The target was a Knr4/Smi1-like domain-containing protein from Nocardia, and the starting design was a helical minibinder of 73 residues.

Target sequence: MSFVADLVADLRRKGLTGPAQVKGCTAEEINALMEAQGVTSLPESYREFLECMGKDPYWLSQMGEWDYDWLLESKSLAREVVVEDYAGDFDGLEDIFVFQTHQGYMFYFFRGENLKDPDPRFYIFDGSRPIRLSDSTFNRWLSGLARYLPTELEMRNRNR

Starting design: MREEYRLAYVLELLSLDEKQLDRKLRFMVERNGKNALIEIVSAYAKSHGMVIDAEDKESVIEAVKEFVKEVRQ

Computed backbone of the complex, before any changes:
């Protein structure tokens, strides 16, 4: 069983996948996303994420935009942010894959050279700082967010 | 909105540069964040005699920008 599938199974046991449960992408949806972002491969870890929960990642949508429908347009948004907002050069970023955004102003991405890595580190653009390389691989980072989820939900419930 | 959530929103808004702030506010008014923004600024708008048109997304965005500008002073 894959790392992501084990993570989702654990979240289900804890009642953390929401009333509708998480929903994965079909192979056709994954291919459409790759075409929309102009890539021909994806990291194994990220493809597994898409398969398990990429269509409706429920809990993860509380911590940014990760879902398939949003990501179909996220590279166009990233280009706008870099070029229009910060007068930057997108030529070095044409081969990236954006896998997450944060509320329209930050984006998280893999570079082209990392798309064949089974579980790469990733990069962060927020405009205020140089592009940063993550400290963690995709799987390790996803696991960290999942580990934090009970705390986040408990805080929201108490603050009602 | 609970006060802890309101504070978290305000702190994030204060951390953004002008370009990020504009992008975030436009994102929020288009994707179900408009009411949270209105709640954040409602007390400020009332105390300053501001009228916020909840049906005018630009009105909401500008009110939040004015609030952020004042808080930063």
């Amino acid at each position: 069983m894959s790392f992501v599938a084990d993570l989702v199974a654990d979240l289900r046991r804890k009642g953390l996948t929401g009333p509708a449960q998480v929903k994965g992408c079909t192979a056709e949806e994954i291919n459409a996303l790759m075409e929309a972002q102009g890539v021909t491969s994806l990291p194994e870890s990220y493809r597994e994420f898409l398969e398990c929960m990429g269509k409706d990642p429920y809990w993860l949508s509380q911590m940014g935009e990760w879902d398939y429908d949003w990501l179909l347009e996220s590279k166009s948004l990233a280009r706008e942010v870099v070029v229009e907002d910060y007068a930057g050069d997108f030529d070095g970023l044409e081969d990236i894959f954006v896998f997450q955004t944060h509320q329209g102003y930050m984006f998280y991405f893999f570079r082209g050279e990392n798309l064949k890595d089974p579980d790469p580190r990733f990069y962060i653009f927020d405009g205020s700082r140089p592009i940063r390389l993550s400290d963690s691989t995709f799987n390790r980072w996803l696991s960290g967010l999942a580990r934090y989820l009970p705390t986040e939900l408990e805080m929201r419930n108490r603050n009602r | 909105m609970r006060e802890e959530y309101r504070l978290a929103y305000v702190l994030e808004l204060l951390s953004l540069d002008e370009k990020q702030l504009d992008r975030k506010l436009r994102f929020m008014v288009e994707r179900n964040g408009k009411n949270a923004l209105i709640e954040i600024v409602s007390a400020y708008a009332k105390s300053h005699g501001m009228v916020i048109d909840a049906e005018d997304k630009e009105s909401v965005i500008e009110a939040v920008k004015e609030f952020v500008k004042e808080v930063r002073q």

The binder sat mainly on its second helix. There, Arg23 formed salt bridges with target Glu80 and Asp85, Lys24 lay against target Gln103 and Tyr105, and Phe27 and Arg31 met target Trp70. The binder's Glu12, Leu16 and Gln20 also gathered around target Tyr105, while its N-terminal end reached the target's C-terminal end. All structures and binding effects described here were computed, and however believable, none was measured.

## Step 1: The N-terminal region

Three binder mutations came together: Arg2Lys, Glu4Lys and Glu12Tyr. Arg2 had rested on target Arg158 and Asn159, Glu4 had no lasting partner, and Glu12 had hydrogen-bonded to target His102 and Tyr105. Computed binding fell sharply, so the starting design remained the incumbent, the best so far. The variant could not be placed reliably, and the three effects could not be separated.

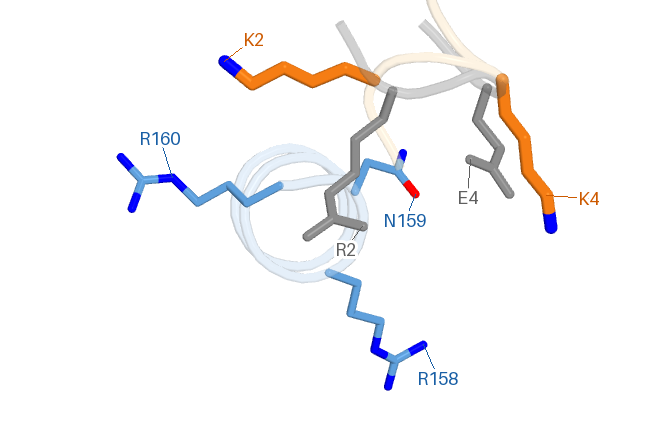
Arg2Lys and Glu4Lys overlaid on the earlier pose near target Arg158, Asn159 and Arg160, with old side chains gray, new ones orange and target residues blue. In every panel, a dashed line is a polar contact in that particular model; a bond that most other predictions lack is treated as absent in the text.

## Step 2: Position 24

Lys24Met replaced a lysine that hydrogen-bonded to target Gln103 and lay against both it and Tyr105. The mutation was predicted to improve binding and was kept. Methionine held both packing contacts without the hydrogen bond, and binder Phe27 now reached target Gly104. A slender, flexible chain with no charge to desolvate may have suited this spot.

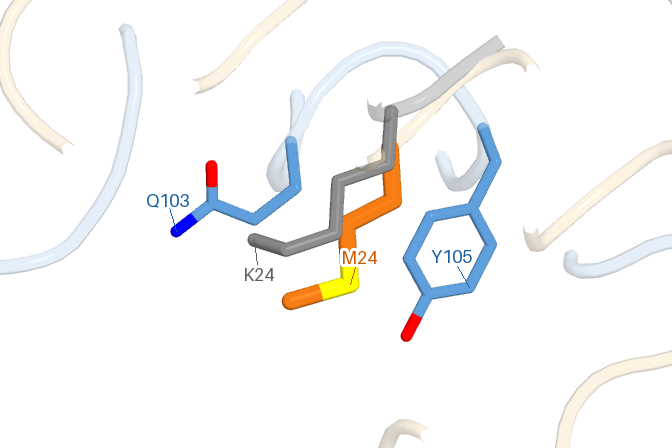
Lys24Met beside target Gln103 and Tyr105.

## Step 3: Position 17

In the loop before the second helix, Asp17Asn altered a hydrogen-bond partner of target Tyr86. The variant outperformed the incumbent in silico and replaced it. Asparagine only grazed target Tyr86 and Ser128, while binder Arg23 gained contact with target Tyr105. Shedding a negative charge near an acidic surface may have outweighed the lost bond.

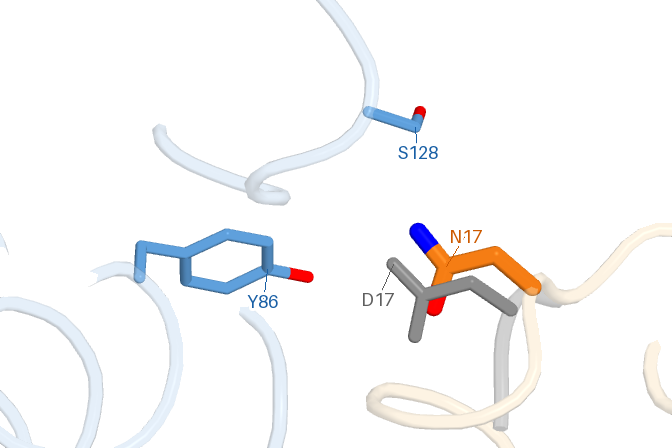
Asp17Asn near target Tyr86 and Ser128.

## Step 4: Position 12

Glu12Tyr, now alone, replaced the first-helix glutamate that hydrogen-bonded to target His102 and Tyr105. It was expected to hurt badly and was dropped. No dependable pose emerged. A bulky ring probably could not stand in for the carboxylate, which might also have been enough to explain step 1.

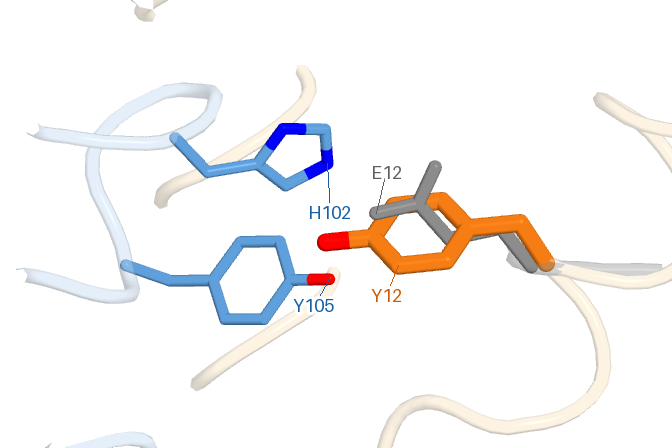
Glu12Tyr overlaid on the earlier pose, with target His102 and Tyr105.

## Step 5: Position 16

Leu16Met changed a loop residue resting on target Tyr105. Computed binding went far down, and leucine stayed. Methionine touched the same ring, so the contacts did not explain the loss, though leucine's branched shape may have fitted more snugly.

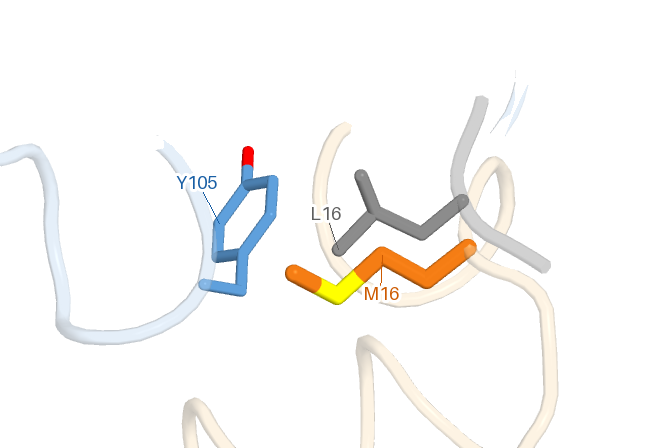
Leu16Met against target Tyr105.

## Step 6: Leucine at 24

Met24Leu exchanged one hydrophobic side chain for another against target Gln103 and Tyr105. The variant greatly underperformed in silico and was set aside. Leucine kept both contacts, but binder Tyr5 lost a hydrogen bond to target Glu152, and binder Glu12 its packing against target His102. Branching may have nudged the binder out of register.

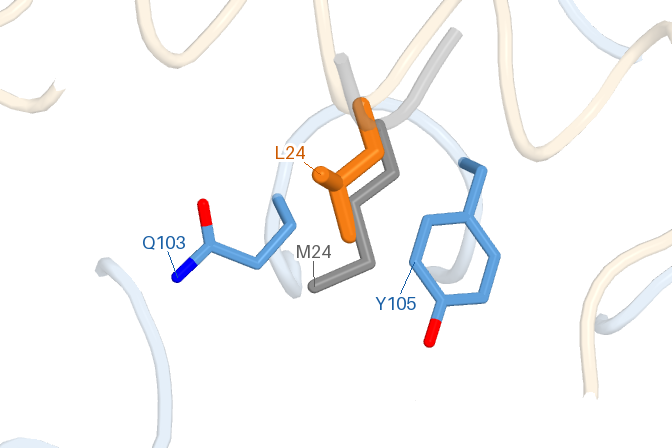
Met24Leu with target Gln103 and Tyr105.

## Step 7: Histidine at 2

Arg2His removed an arginine that hydrogen-bonded to the backbone of target Met155 and touched target Arg156 and Arg158, close to the latter's positive charge. Computed binding was about level, and the incumbent stood. Histidine leaned on target Asn159 instead. Relief from repulsion may have offset the lost contacts.

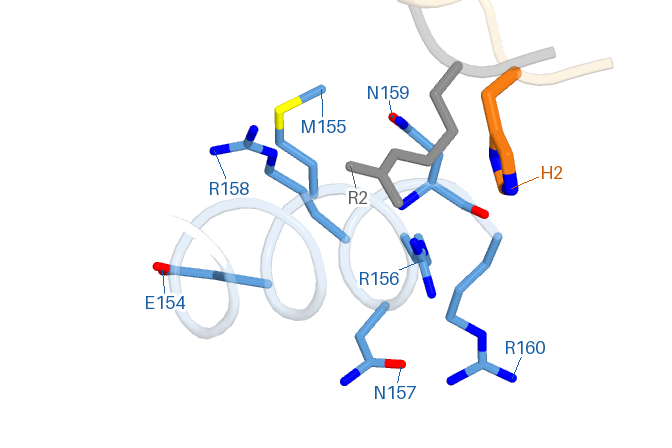
Arg2His beside the target stretch from Glu154 to Arg160.

## Step 8: Phenylalanine at 23

Arg23Phe replaced the salt-bridge partner of target Glu80 and Asp85, which also touched target Val81, Gly104 and Tyr105. It was predicted to impair binding severely and was discarded. The binder's placement became uncertain, plausibly because a neutral ring could not pair with the acidic patch.

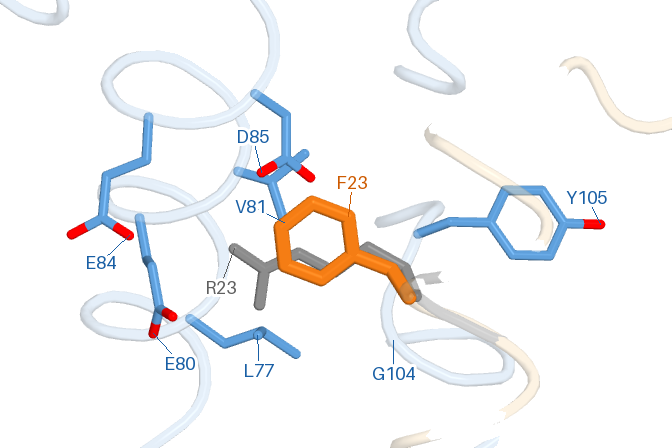
Arg23Phe overlaid on the earlier pose, near target Glu80, Val81, Glu84 and Asp85.

## Step 9: Positions 2, 27 and 31

Arg2Gln, Phe27Tyr and Arg31Tyr were combined. Arg2 had met the target's C-terminal end, Phe27 had nestled among target Glu65, Trp70, Gln103 and Gly104, and Arg31 had lain against that tryptophan. Computed binding dropped steeply, and none was kept. There was no trustworthy pose. An added hydroxyl at position 27 could have crowded its site, but that change was not isolated.

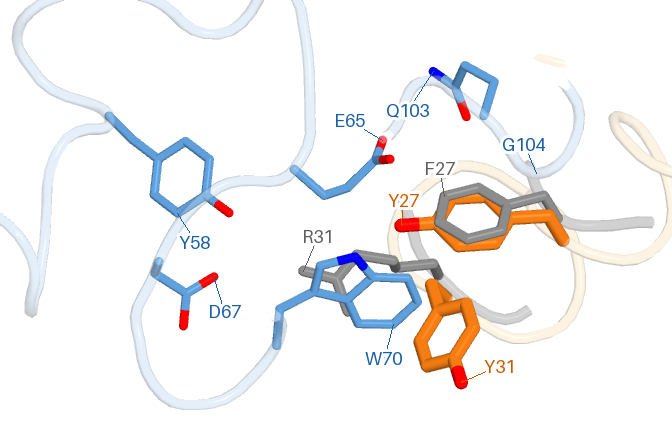
Phe27Tyr and Arg31Tyr near target Glu65, Trp70, Gln103 and Gly104.

## Step 10: The first residue

Met1Leu changed a residue with no stable hold on the target. The variant underperformed in silico, so methionine remained. Leucine found no partner either, and although binder Glu12 gained packing against target Tyr105, the contacts left the decline unexplained.

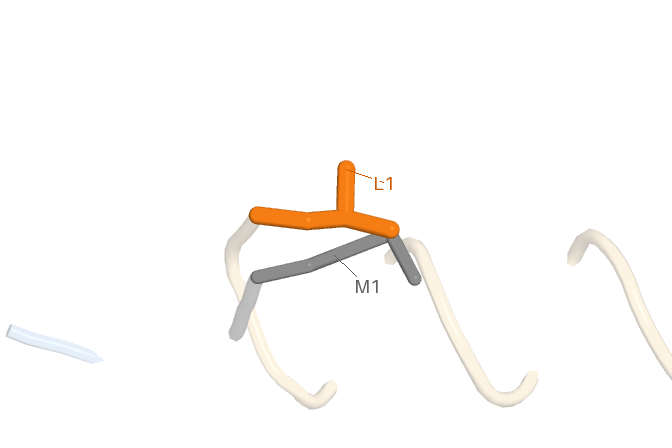
Met1Leu, with the old binder overlaid on the new pose and no target residue near enough to draw.

## Step 11: Positions 8, 24 and 60

Ala8Asp and Val60Ala, at sites without lasting target contacts, accompanied Met24Lys at the site facing target Gln103 and Tyr105. The set was expected to hurt greatly and was not retained. Lysine regained its hydrogen bond to target Gln103, while the other two still had no partners. Undoing step 2 probably contributed, though its share was unknown.

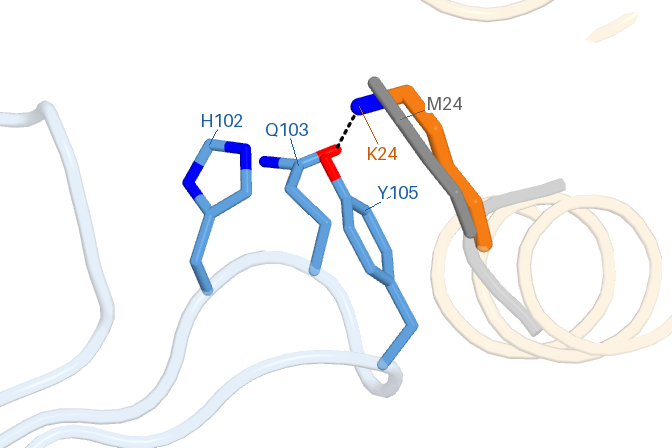
Met24Lys with target His102, Gln103 and Tyr105.

## Step 12: Positions 23, 27 and 55

Arg23Lys and Phe27Arg altered the residues facing the target's acidic patch and Trp70, respectively, while Glu55Lys changed a loop residue with no regular contact. Predicted binding was heavily impaired, leaving the incumbent in place. No reliable arrangement was found. Disturbing two central contacts at once was a likely cause.

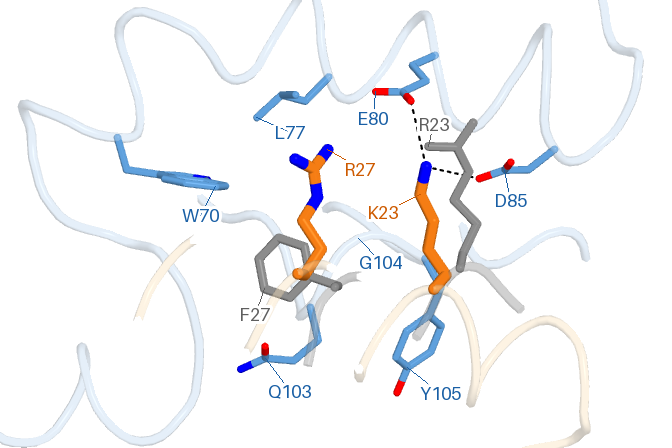
Arg23Lys and Phe27Arg among target Trp70, Glu80, Asp85 and Gln103.

## Step 13: Isoleucine at 2

Arg2Ile again removed the arginine touching target Met155, Arg156 and Arg158. Computed binding hardly moved, and arginine was retained. Isoleucine made no persistent contact, binder Tyr5 lost its bond to target Glu152, and binder Arg23 its packing against target Asp85. Position 2 apparently contributed little overall.

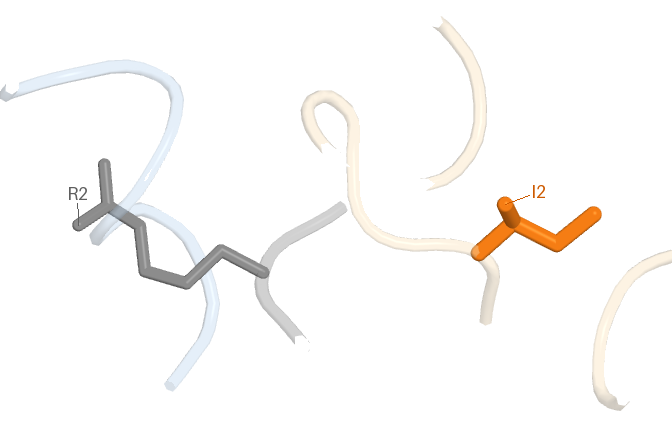
Arg2Ile, with the old binder overlaid on the new pose and no target residue within drawing range.

## Step 14: Positions 5, 28 and 60

Tyr5Asp, Met28Ala and Val60Ala came together. Tyr5 had hydrogen-bonded to target Glu152 and touched target Met155, Met28 had brushed target Gln103, and Val60 had no steady partner. Computed binding went up, and all three were carried forward. Asp5 formed a salt bridge with target Arg156, while neither alanine engaged the target. The charge pair was a plausible reason, but no variant tested it alone.

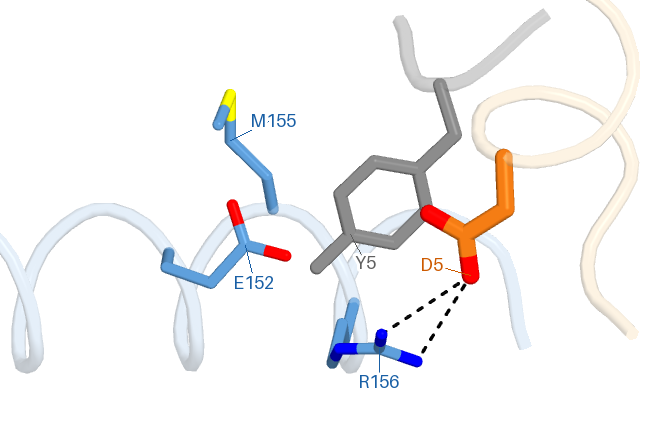
Tyr5Asp near target Glu152, Met155 and Arg156.

## Step 15: Positions 4, 12 and 16

Glu4Pro, Glu12Val and Leu16Ile were tried next. Glu4 had touched target Asn159, Glu12 had bonded to target His102 and Tyr105, and Leu16 had rested on that tyrosine. The variant underperformed by a wide margin in silico and was dropped. Its pose was unresolved. Valine's side chain could not supply the hydrogen bonds and proline may have disturbed the first helix, but blame could not be assigned.

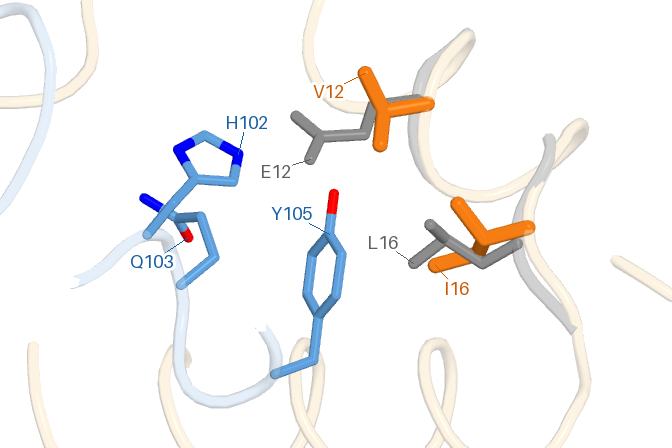
Glu12Val and Leu16Ile overlaid on the earlier pose, with target His102, Gln103 and Tyr105.

## Step 16: Lysine at 23

Arg23Lys preserved the charge of a residue that by then bridged target Glu80, Glu84 and Asp85. It was predicted to impair binding, so arginine stayed. Of those salt bridges, lysine kept only the one to Asp85, and binder Lys19 lost contact with target Tyr86. Arginine's broad guanidinium group seemed better able to span several carboxylates.

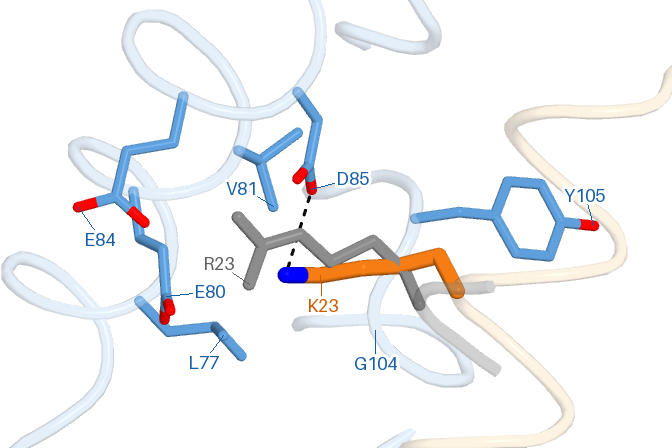
Arg23Lys facing target Glu80, Glu84, Asp85 and Tyr105.

## Step 17: Position 31

Arg31Lys preserved the charge of a residue that by then only skimmed target Glu65, Asp67 and Trp70. The mutation was expected to help and joined the incumbent. Lysine just brushed target Glu65, and binder Arg23 lost packing against target Asp85 while keeping the salt bridge. These contacts did not account for the gain.

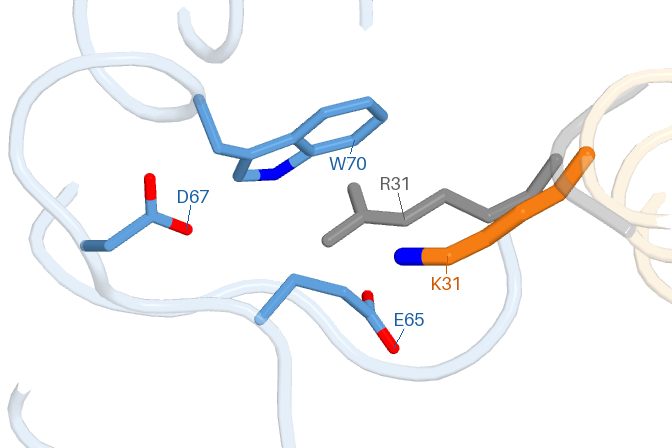
Arg31Lys near target Glu65, Asp67 and Trp70.

## Step 18: Histidine at 24

Met24His put a ring where methionine lay against target Gln103 and Tyr105. Computed binding plunged, and methionine was kept. Histidine touched the same pair, but binder Glu4 lost a hydrogen bond to target Asn159, and binder Arg23 its salt bridge to target Glu84. The stiffer, more polar side chain may have shifted the binder.

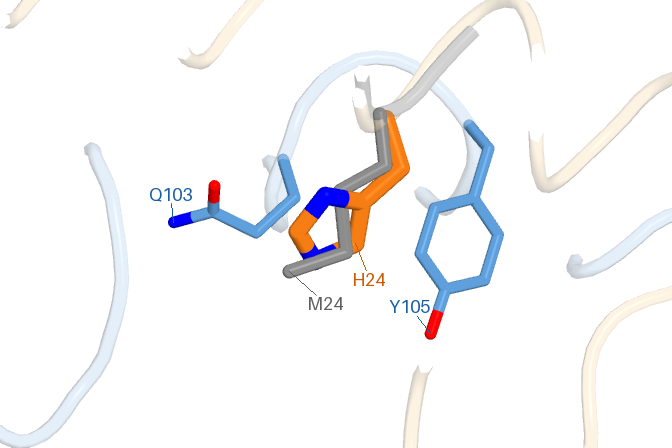
Met24His against target Gln103 and Tyr105.

## Step 19: Position 27

Phe27Leu removed the ring seated among target Glu65, Trp70, Gln103 and Gly104. It was predicted to impair binding strongly and was rejected. The variant had no well-defined pose, suggesting that a smaller aliphatic group could not replace the aromatic surface.

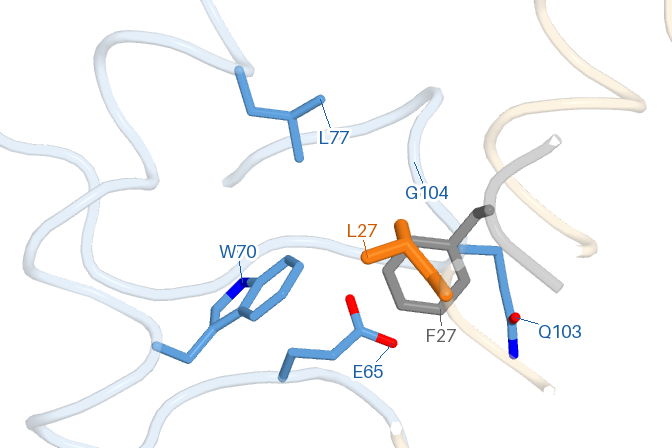
Phe27Leu with target Glu65, Trp70, Leu77, Gln103 and Gly104.

## The final design

The best design was the incumbent from step 17, which far outperformed the start in silico and had a confidently predicted interface. It carried Tyr5Asp, Asp17Asn, Lys24Met, Met28Ala, Arg31Lys and Val60Ala.

Final sequence: MREEDRLAYVLELLSLNEKQLDRMLRFAVEKNGKNALIEIVSAYAKSHGMVIDAEDKESAIEAVKEFVKEVRQ

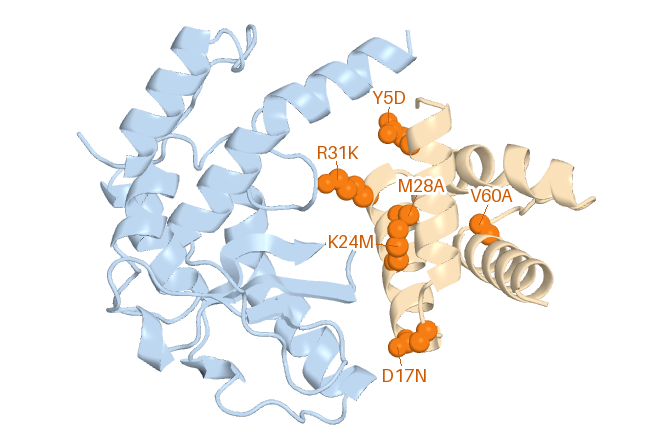
The final complex, with the target pale blue, the binder pale orange and side chains that differ from the start as orange spheres.

## What the target wanted

The predictions favored an interface carried by binder positions 12, 16, 23, 24 and 27. Glutamate at 12 hydrogen-bonded to target His102 and Tyr105, and leucine at 16 rested on the latter. Arginine at 23 spanned target Glu80, Glu84 and Asp85. Flexible, unbranched, neutral methionine at 24 lay over target Gln103 and Tyr105, and phenylalanine at 27 offered an aromatic ring to target Trp70. Binder Lys19 and Gln20 also made contacts but were never varied.

At the rim, the predictions favored asparagine at 17, lysine at 31 and, as a set, aspartate at 5 with alanines at 28 and 60. Position 2 tolerated histidine and isoleucine. The changes to avoid were mostly central: replacing the charged residues at 12 or 23 with aromatic rings, and even conservative swaps such as Leu16Met, Arg23Lys, Met24Leu and Phe27Leu, each of which lowered computed binding.